# A minibinder for SH3 domain-binding glutamic acid-rich-like protein

Our target was SH3 domain-binding glutamic acid-rich-like protein, a small protein with a thioredoxin-like fold.

Here is its sequence: MVIKVFVATSSGSTAIKKKQQEVVGFLEANKIDFQQMDIAGDEDNRKWMRENVPGEKKPQNGIPLPPQIFNEERYCGDFESFFSAKEENIIYSFLGLAPPPGTKACYHGSS

The site lay across several loops and the helices beside them, and facing it was a minibinder of 71 residues.

The binder began as: GPPPAVEYFNIDGERYWVSGYADLLMVLEENGIKIKELYDLIKKGIKEKDEKEQEKILKEAFKVFKEYLNQ

The two are predicted to dock like this:
Amino acid sequence: MVIKVFVATSSGSTAIKKKQQEVVGFLEANKIDFQQMDIAGDEDNRKWMRENVPGEKKPQNGIPLPPQIFNEERYCGDFESFFSAKEENIIYSFLGLAPPPGTKACYHGSS
Amino acid sequence: GPPPAVEYFNIDGERYWVSGYADLLMVLEENGIKIKELYDLIKKGIKEKDEKEQEKILKEAFKVFKEYLNQ
Repeated sequence: MVIKVFVATSSGSTAIKKKQQEVVGFLEANKIDFQQMDIAGDEDNRKWMRENVPGEKKPQNGIPLPPQIFNEERYCGDFESFFSAKEENIIYSFLGLAPPPGTKACYHGSS
Repeated sequence: GPPPAVEYFNIDGERYWVSGYADLLMVLEENGIKIKELYDLIKKGIKEKDEKEQEKILKEAFKVFKEYLNQ
């Protein structure tokens, strides 16, 4: 499974850069393998992202804002979904990944 | 920090809120708009390394697009 984070590496917006860095920085800090997919300089990545983000997650007339997070072709969410998953300690479920070894009772209620 | 730069454009009765180069490009692509001067500014801005200059070029691109749309 490959986590793909669609980002605008040349955004012109400090707010977008900070959101993207918060996602990317979290994945790096937790040693989660991922690919960064640039949508500013790469038209194919921009088109793919626009076509694969669900309609309800497009905040302006079908134009989704970065960052957007996928597990291969499965949509995980945007920055707000990622932030909520962090707060709820369900980030591995959000990413569709198995929890790290030694993790007890994340969100399953079995502990 | 301060709110991100946000600009809006009205195209054929639809309003688009744009804060960066990627969403500006998506607006242009969605509406089939091909303005050489605007795309040249966008390409220049995407390649710019200085954050202040990059933001300045984006705002210039917004002005060019506003002028094209008569807004």

Three landmarks on the target will keep us oriented: the loop from S10 to S13, leading to I16 and K17; the patch at I39 and A40, beside a helix bearing R46 and R50; and the loop from Q60 to P66.

None of these binders was made or tested, so every structure and outcome is a computed prediction. Each candidate was built on the best design so far, which we will call the reference, and compared with it.

## The first helix

We begin with L25R and E55M. The binder's L25, in its first helix, rested against target R46, while E55, in its third helix, grazed target G12. Changed this way, the binder was predicted to bind far less strongly. It had no reliable placement on the target, so there were no new contacts to read. An arginine facing R46 may have been repelled, though the two changes could not be separated.

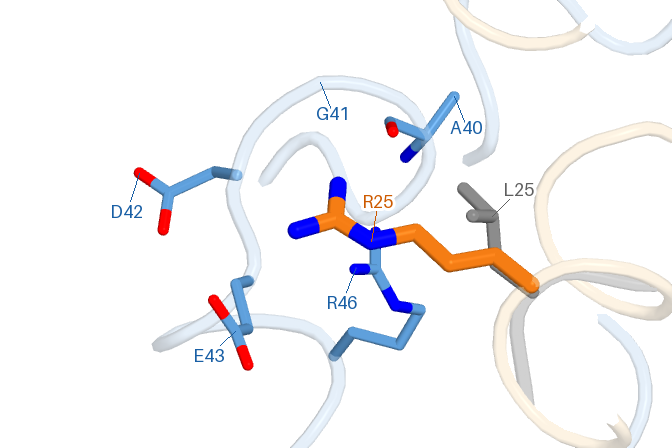
L25R, overlaid on the reference pose near target A40, E43 and R46, with the old side chain in gray, the new one in orange and target residues in blue. Dashes in these pictures mark polar contacts in a single prediction; the text follows the consensus of the predictions, so the two can differ.

Next came Y21T, also in the first helix. The tyrosine lay against target S11 and G12, and its backbone hydrogen-bonded to that of S11. Placed in the reference, Y21T shifted predicted binding sharply for the worse. The arrangement of the complex became uncertain. Threonine has the same backbone groups, so the ring's packing was probably what the binder missed.

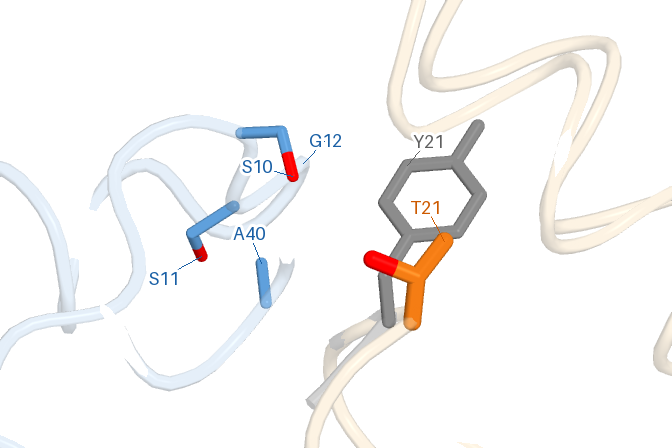
Y21T beside target S10, S11 and G12.

Another candidate paired A22L with E29R. Along the same helix, A22 nestled against target I39 and A40, and E29 formed salt bridges with target R46 and R50, despite the nearby negative charge of target E43. The predicted effect was much weaker binding. No dependable pose emerged. Leucine may have been too bulky, and arginine would have turned attraction to R46 and R50 into repulsion.

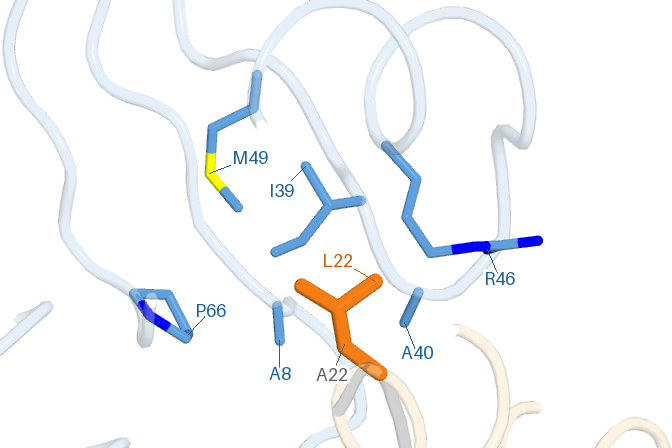
A22L, overlaid on the reference pose among target A8, I39, A40 and P66.

What about A22D with Q54K? These replaced that same alanine and a third-helix glutamine, which touched target S10 and G12 and hydrogen-bonded to target K17. Swapped into the reference, the pair severely impaired modelled binding. The binder could not be placed with confidence. Lysine near K17 was a plausible culprit, but this candidate could not tell us what aspartate did alone.

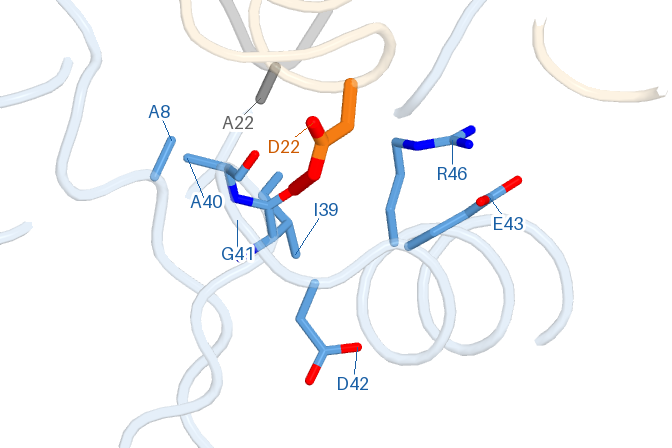
A22D near target A8, I39 and A40.

Then E29D shortened the binder's bridge to target R46 and R50 by one carbon. As a result, predicted affinity decreased steeply, and the pose was again unresolved. Since the charge was unchanged, we can infer that glutamate's reach mattered, or that aspartate suited this part of the helix less well.

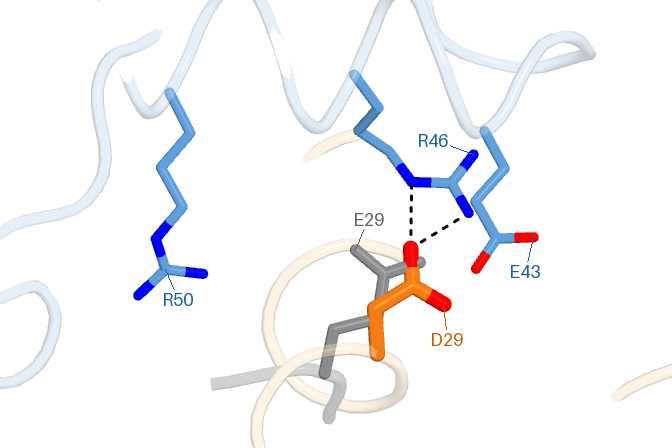
E29D facing target E43, R46 and R50.

## The second strand

Now consider W17Y with D23A. The binder's W17, on its second strand, made a backbone hydrogen bond with target Q60, and D23, on the first helix, lay against target L65. With these changes, the binder was expected to bind more strongly, and it became the reference.

The new tyrosine packed against L65 in place of the Q60 bond, while the alanine only brushed target I63 and L65. Removing a charge from beside a hydrophobic residue and offering it a ring may have suited this loop, but the credit belonged to the pair.

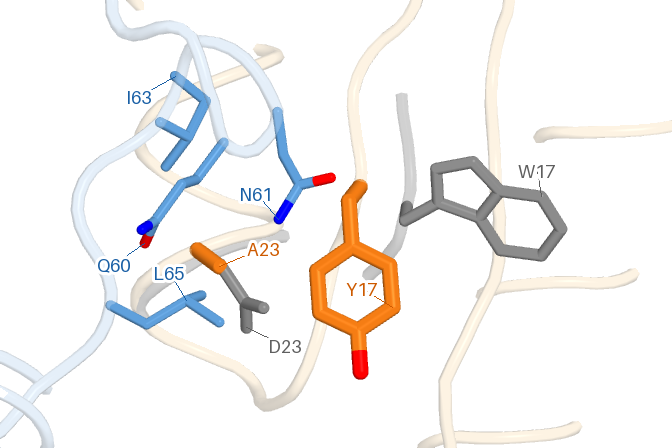
W17Y and D23A with target Q60, N61, I63 and L65.

On the same strand, E14K reversed the charge of a residue with no lasting target contact. Introduced into the reference, it shifted computed binding favorably and was carried forward. The lysine just reached target N61, too faint a contact to explain the gain.

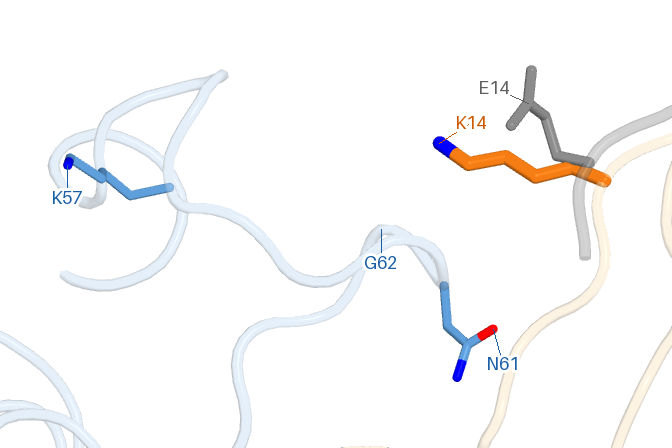
E14K near target K57, N61 and G62.

## The helices facing the serine loop and the arginines

Back on the first helix, Y21H came with E29Y. One replaced the ring against target S11 and G12, the other the acid facing the target's arginines. The expected effect was that binding got much weaker. No trustworthy structure was available to inspect. Histidine offered a smaller, more polar ring and tyrosine could not form a salt bridge, so either might have been responsible.

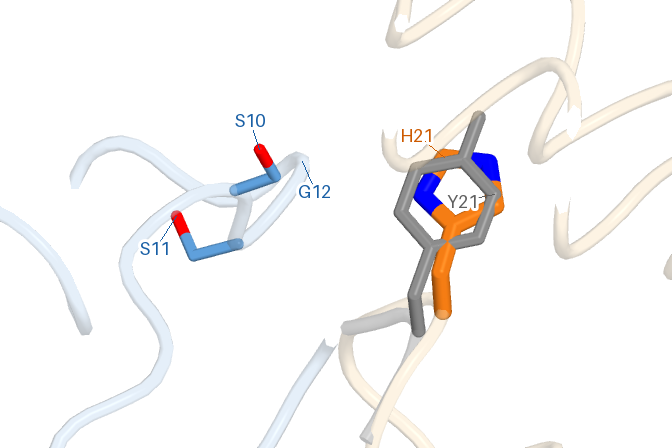
Y21H, overlaid on the reference pose beside target S10, S11 and G12.

In the third helix, L58H replaced a leucine that covered target G12. Swapped in, it badly impaired predicted binding. Histidine scarcely met G12, binder Q54 lost its own packing there, and binder E51 lost a salt bridge to target K17. Glycine leaves the backbone open to close approach, and a nonpolar leucine probably fitted there in a way that steadied the neighboring contacts.

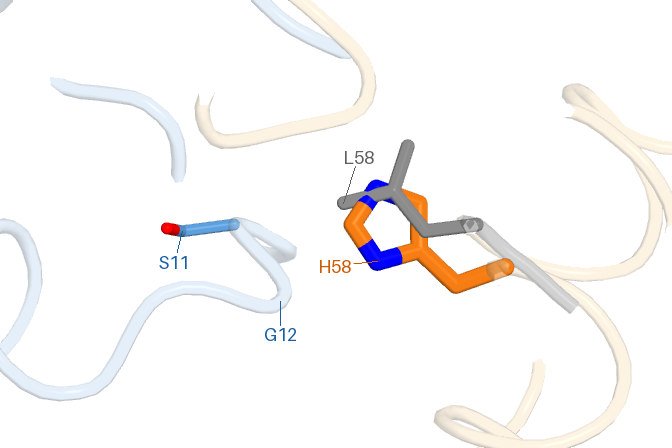
L58H next to target S11 and G12.

L25Y put an aromatic ring where the binder's leucine leaned on target R46. As a result, modelled affinity fell a long way. The tyrosine still lay against R46, but elsewhere binder Y17 came away from target L65. Perhaps making room for the larger side chain altered how the whole binder sat.

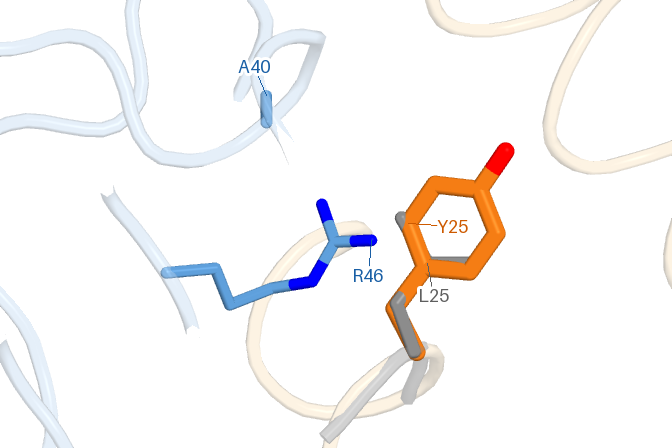
L25Y with target A40 and R46.

Then came Q54I, at the glutamine that in this reference touched target S10 and G12. So changed, the binder was predicted to bind less strongly. Isoleucine only skimmed G12, and binder Y17, Y21 and I46 lost their packing against target L65, G12 and S10, respectively. A branched, nonpolar side chain seemed a poorer match for this polar loop than flexible glutamine.

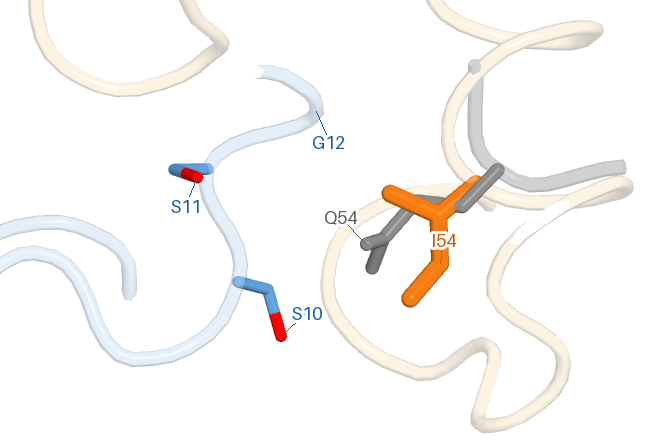
Q54I beside target S10, S11 and G12.

## The patch around target I39

A22F was combined with E51K. The binder's alanine sat against target I39, and its third-helix glutamate paired with target K17. Placed in the reference, these changes shifted expected binding very unfavorably. The arrangement was too uncertain to interpret, although crowding by phenylalanine and repulsion between the lysines were both reasonable explanations.

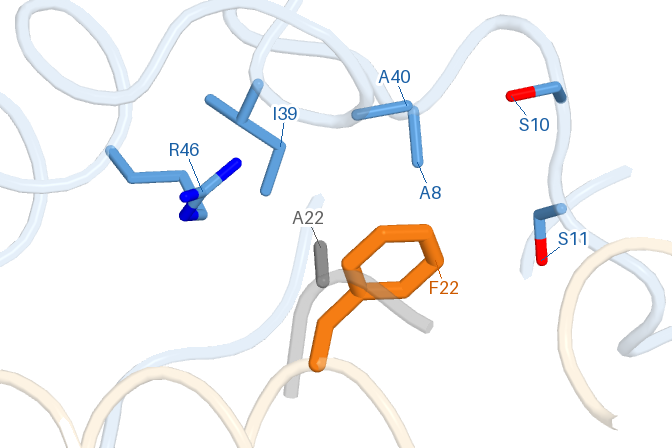
A22F among target A8, S10, I39 and A40.

A22M and M26R changed that alanine by target I39 again, along with the methionine one turn further on, which reached target R46, M49, R50 and I63. The predicted effect was far weaker binding, and no convincing pose was found. M26 had probably suited the nonpolar stems of the target's arginines, where another arginine would bring like charge. Extra bulk at position 22 may also have hurt.

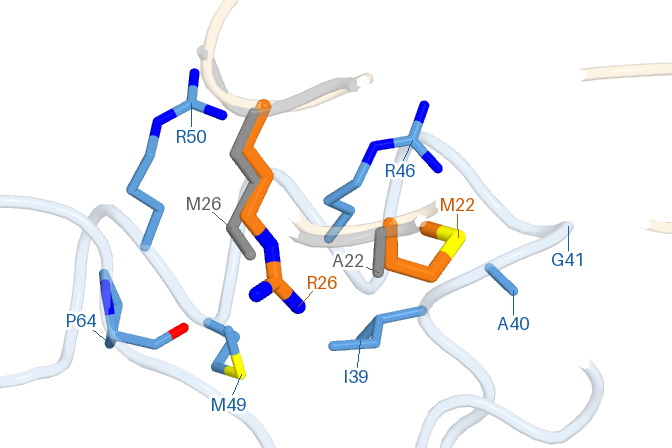
M26R and A22M, overlaid on the reference pose near target I39, R46, M49 and R50.

Now take S19E with A22D. The serine, in a binder loop, hydrogen-bonded to target S13, while the alanine touched target I39. Swapped into the reference, the pair boosted predicted binding, and both changes were kept.

E19 retained the hydrogen bond and also lay against target S13 and I16. D22 contacted target A8 and P66 as well as I39, and binder Q54 regained its hydrogen bond to target K17. The modestly longer side chains may have filled the site better. Recall that A22D had fared badly alongside Q54K in an earlier reference. Its company evidently mattered, and neither candidate isolated its effect.

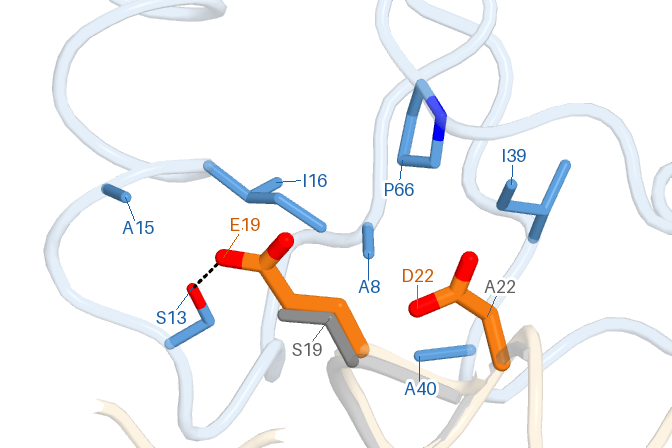
A22D and S19E with target A8, S13, I16, I39 and P66.

## The flanks of the site

E29K and E30Q removed neighboring acids from the first helix. E29 formed a salt bridge with target R46, and E30 both packed and paired with target R50. As a result of these changes, computed affinity dropped greatly. The binder's position could no longer be trusted. Presumably the target's arginines favored negative partners, and any attraction between the lysine and target E43 did not compensate.

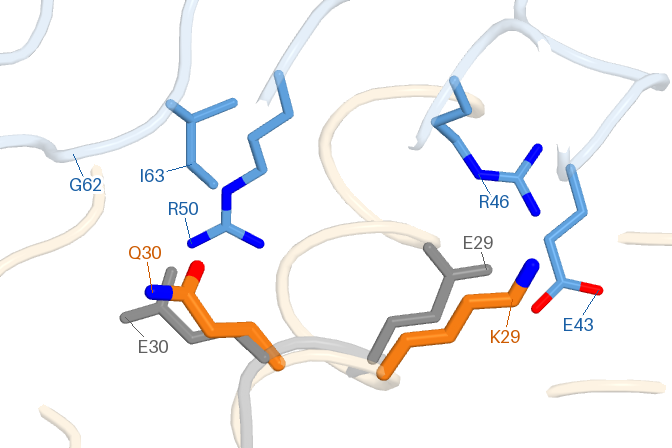
E29K and E30Q, overlaid on the reference pose facing target E43, R46 and R50.

On the third helix, E55K came with L58V. The glutamate lightly touched target G12, and the leucine rested on it. With both changed, the binder was predicted to bind much less strongly.

Valine still met G12, and lysine hydrogen-bonded to target T14. Binder Y21, G45 and Q54 even made new interactions with target S10. However, binder I46 and Q54 lost their packing on S10, and binder D22 left target P66. The interface may have settled less snugly, though these mixed contacts did not clearly explain so large a loss.

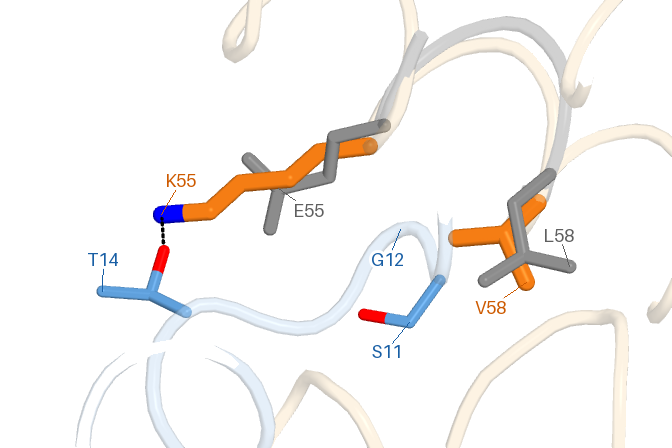
L58V and E55K near target S11, G12 and T14.

## The whole interface

The best design overall carried E14K, W17Y, S19E, A22D and D23A. It ranked far above the start in predicted binding, with a confidently modelled interface.

Its sequence was: GPPPAVEYFNIDGKRYYVEGYDALLMVLEENGIKIKELYDLIKKGIKEKDEKEQEKILKEAFKVFKEYLNQ

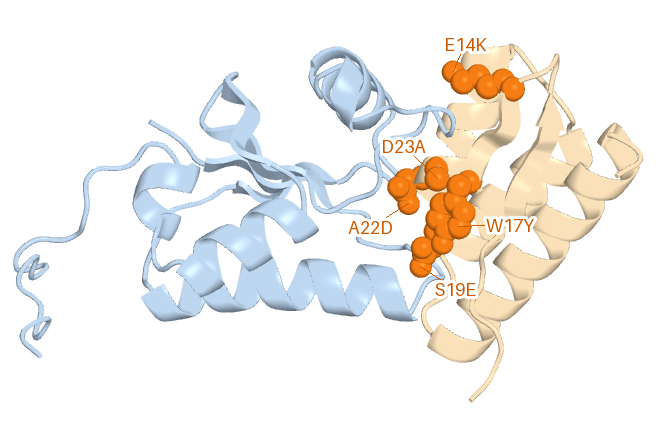
The final complex, with the target in pale blue, the binder in pale orange and side chains that differ from the start as orange spheres.

So what did this target want? At its serine loop, the predictions favored a binder with tyrosine at 21, glutamine at 54 and leucine at 58, each preferred to a replacement tried alone. Binder I46 held target S10 and A40 but was never varied, and binder E51 supplied a partner for target K17.

Opposite the target's arginines, the favored design offered nonpolar L25 and M26, with glutamates at 29 and 30. At 29, the shorter acid was not enough. Near target L65, the predictions favored tyrosine at 17 together with alanine at 23, and across target S13, I16 and I39, glutamate at 19 together with aspartate at 22. They also preferred lysine to glutamate at 14.

They argued against an aromatic ring at 25 and, on the less direct evidence of paired changes, against bulky residues at 22 and positive charges facing target K17, R46 or R50.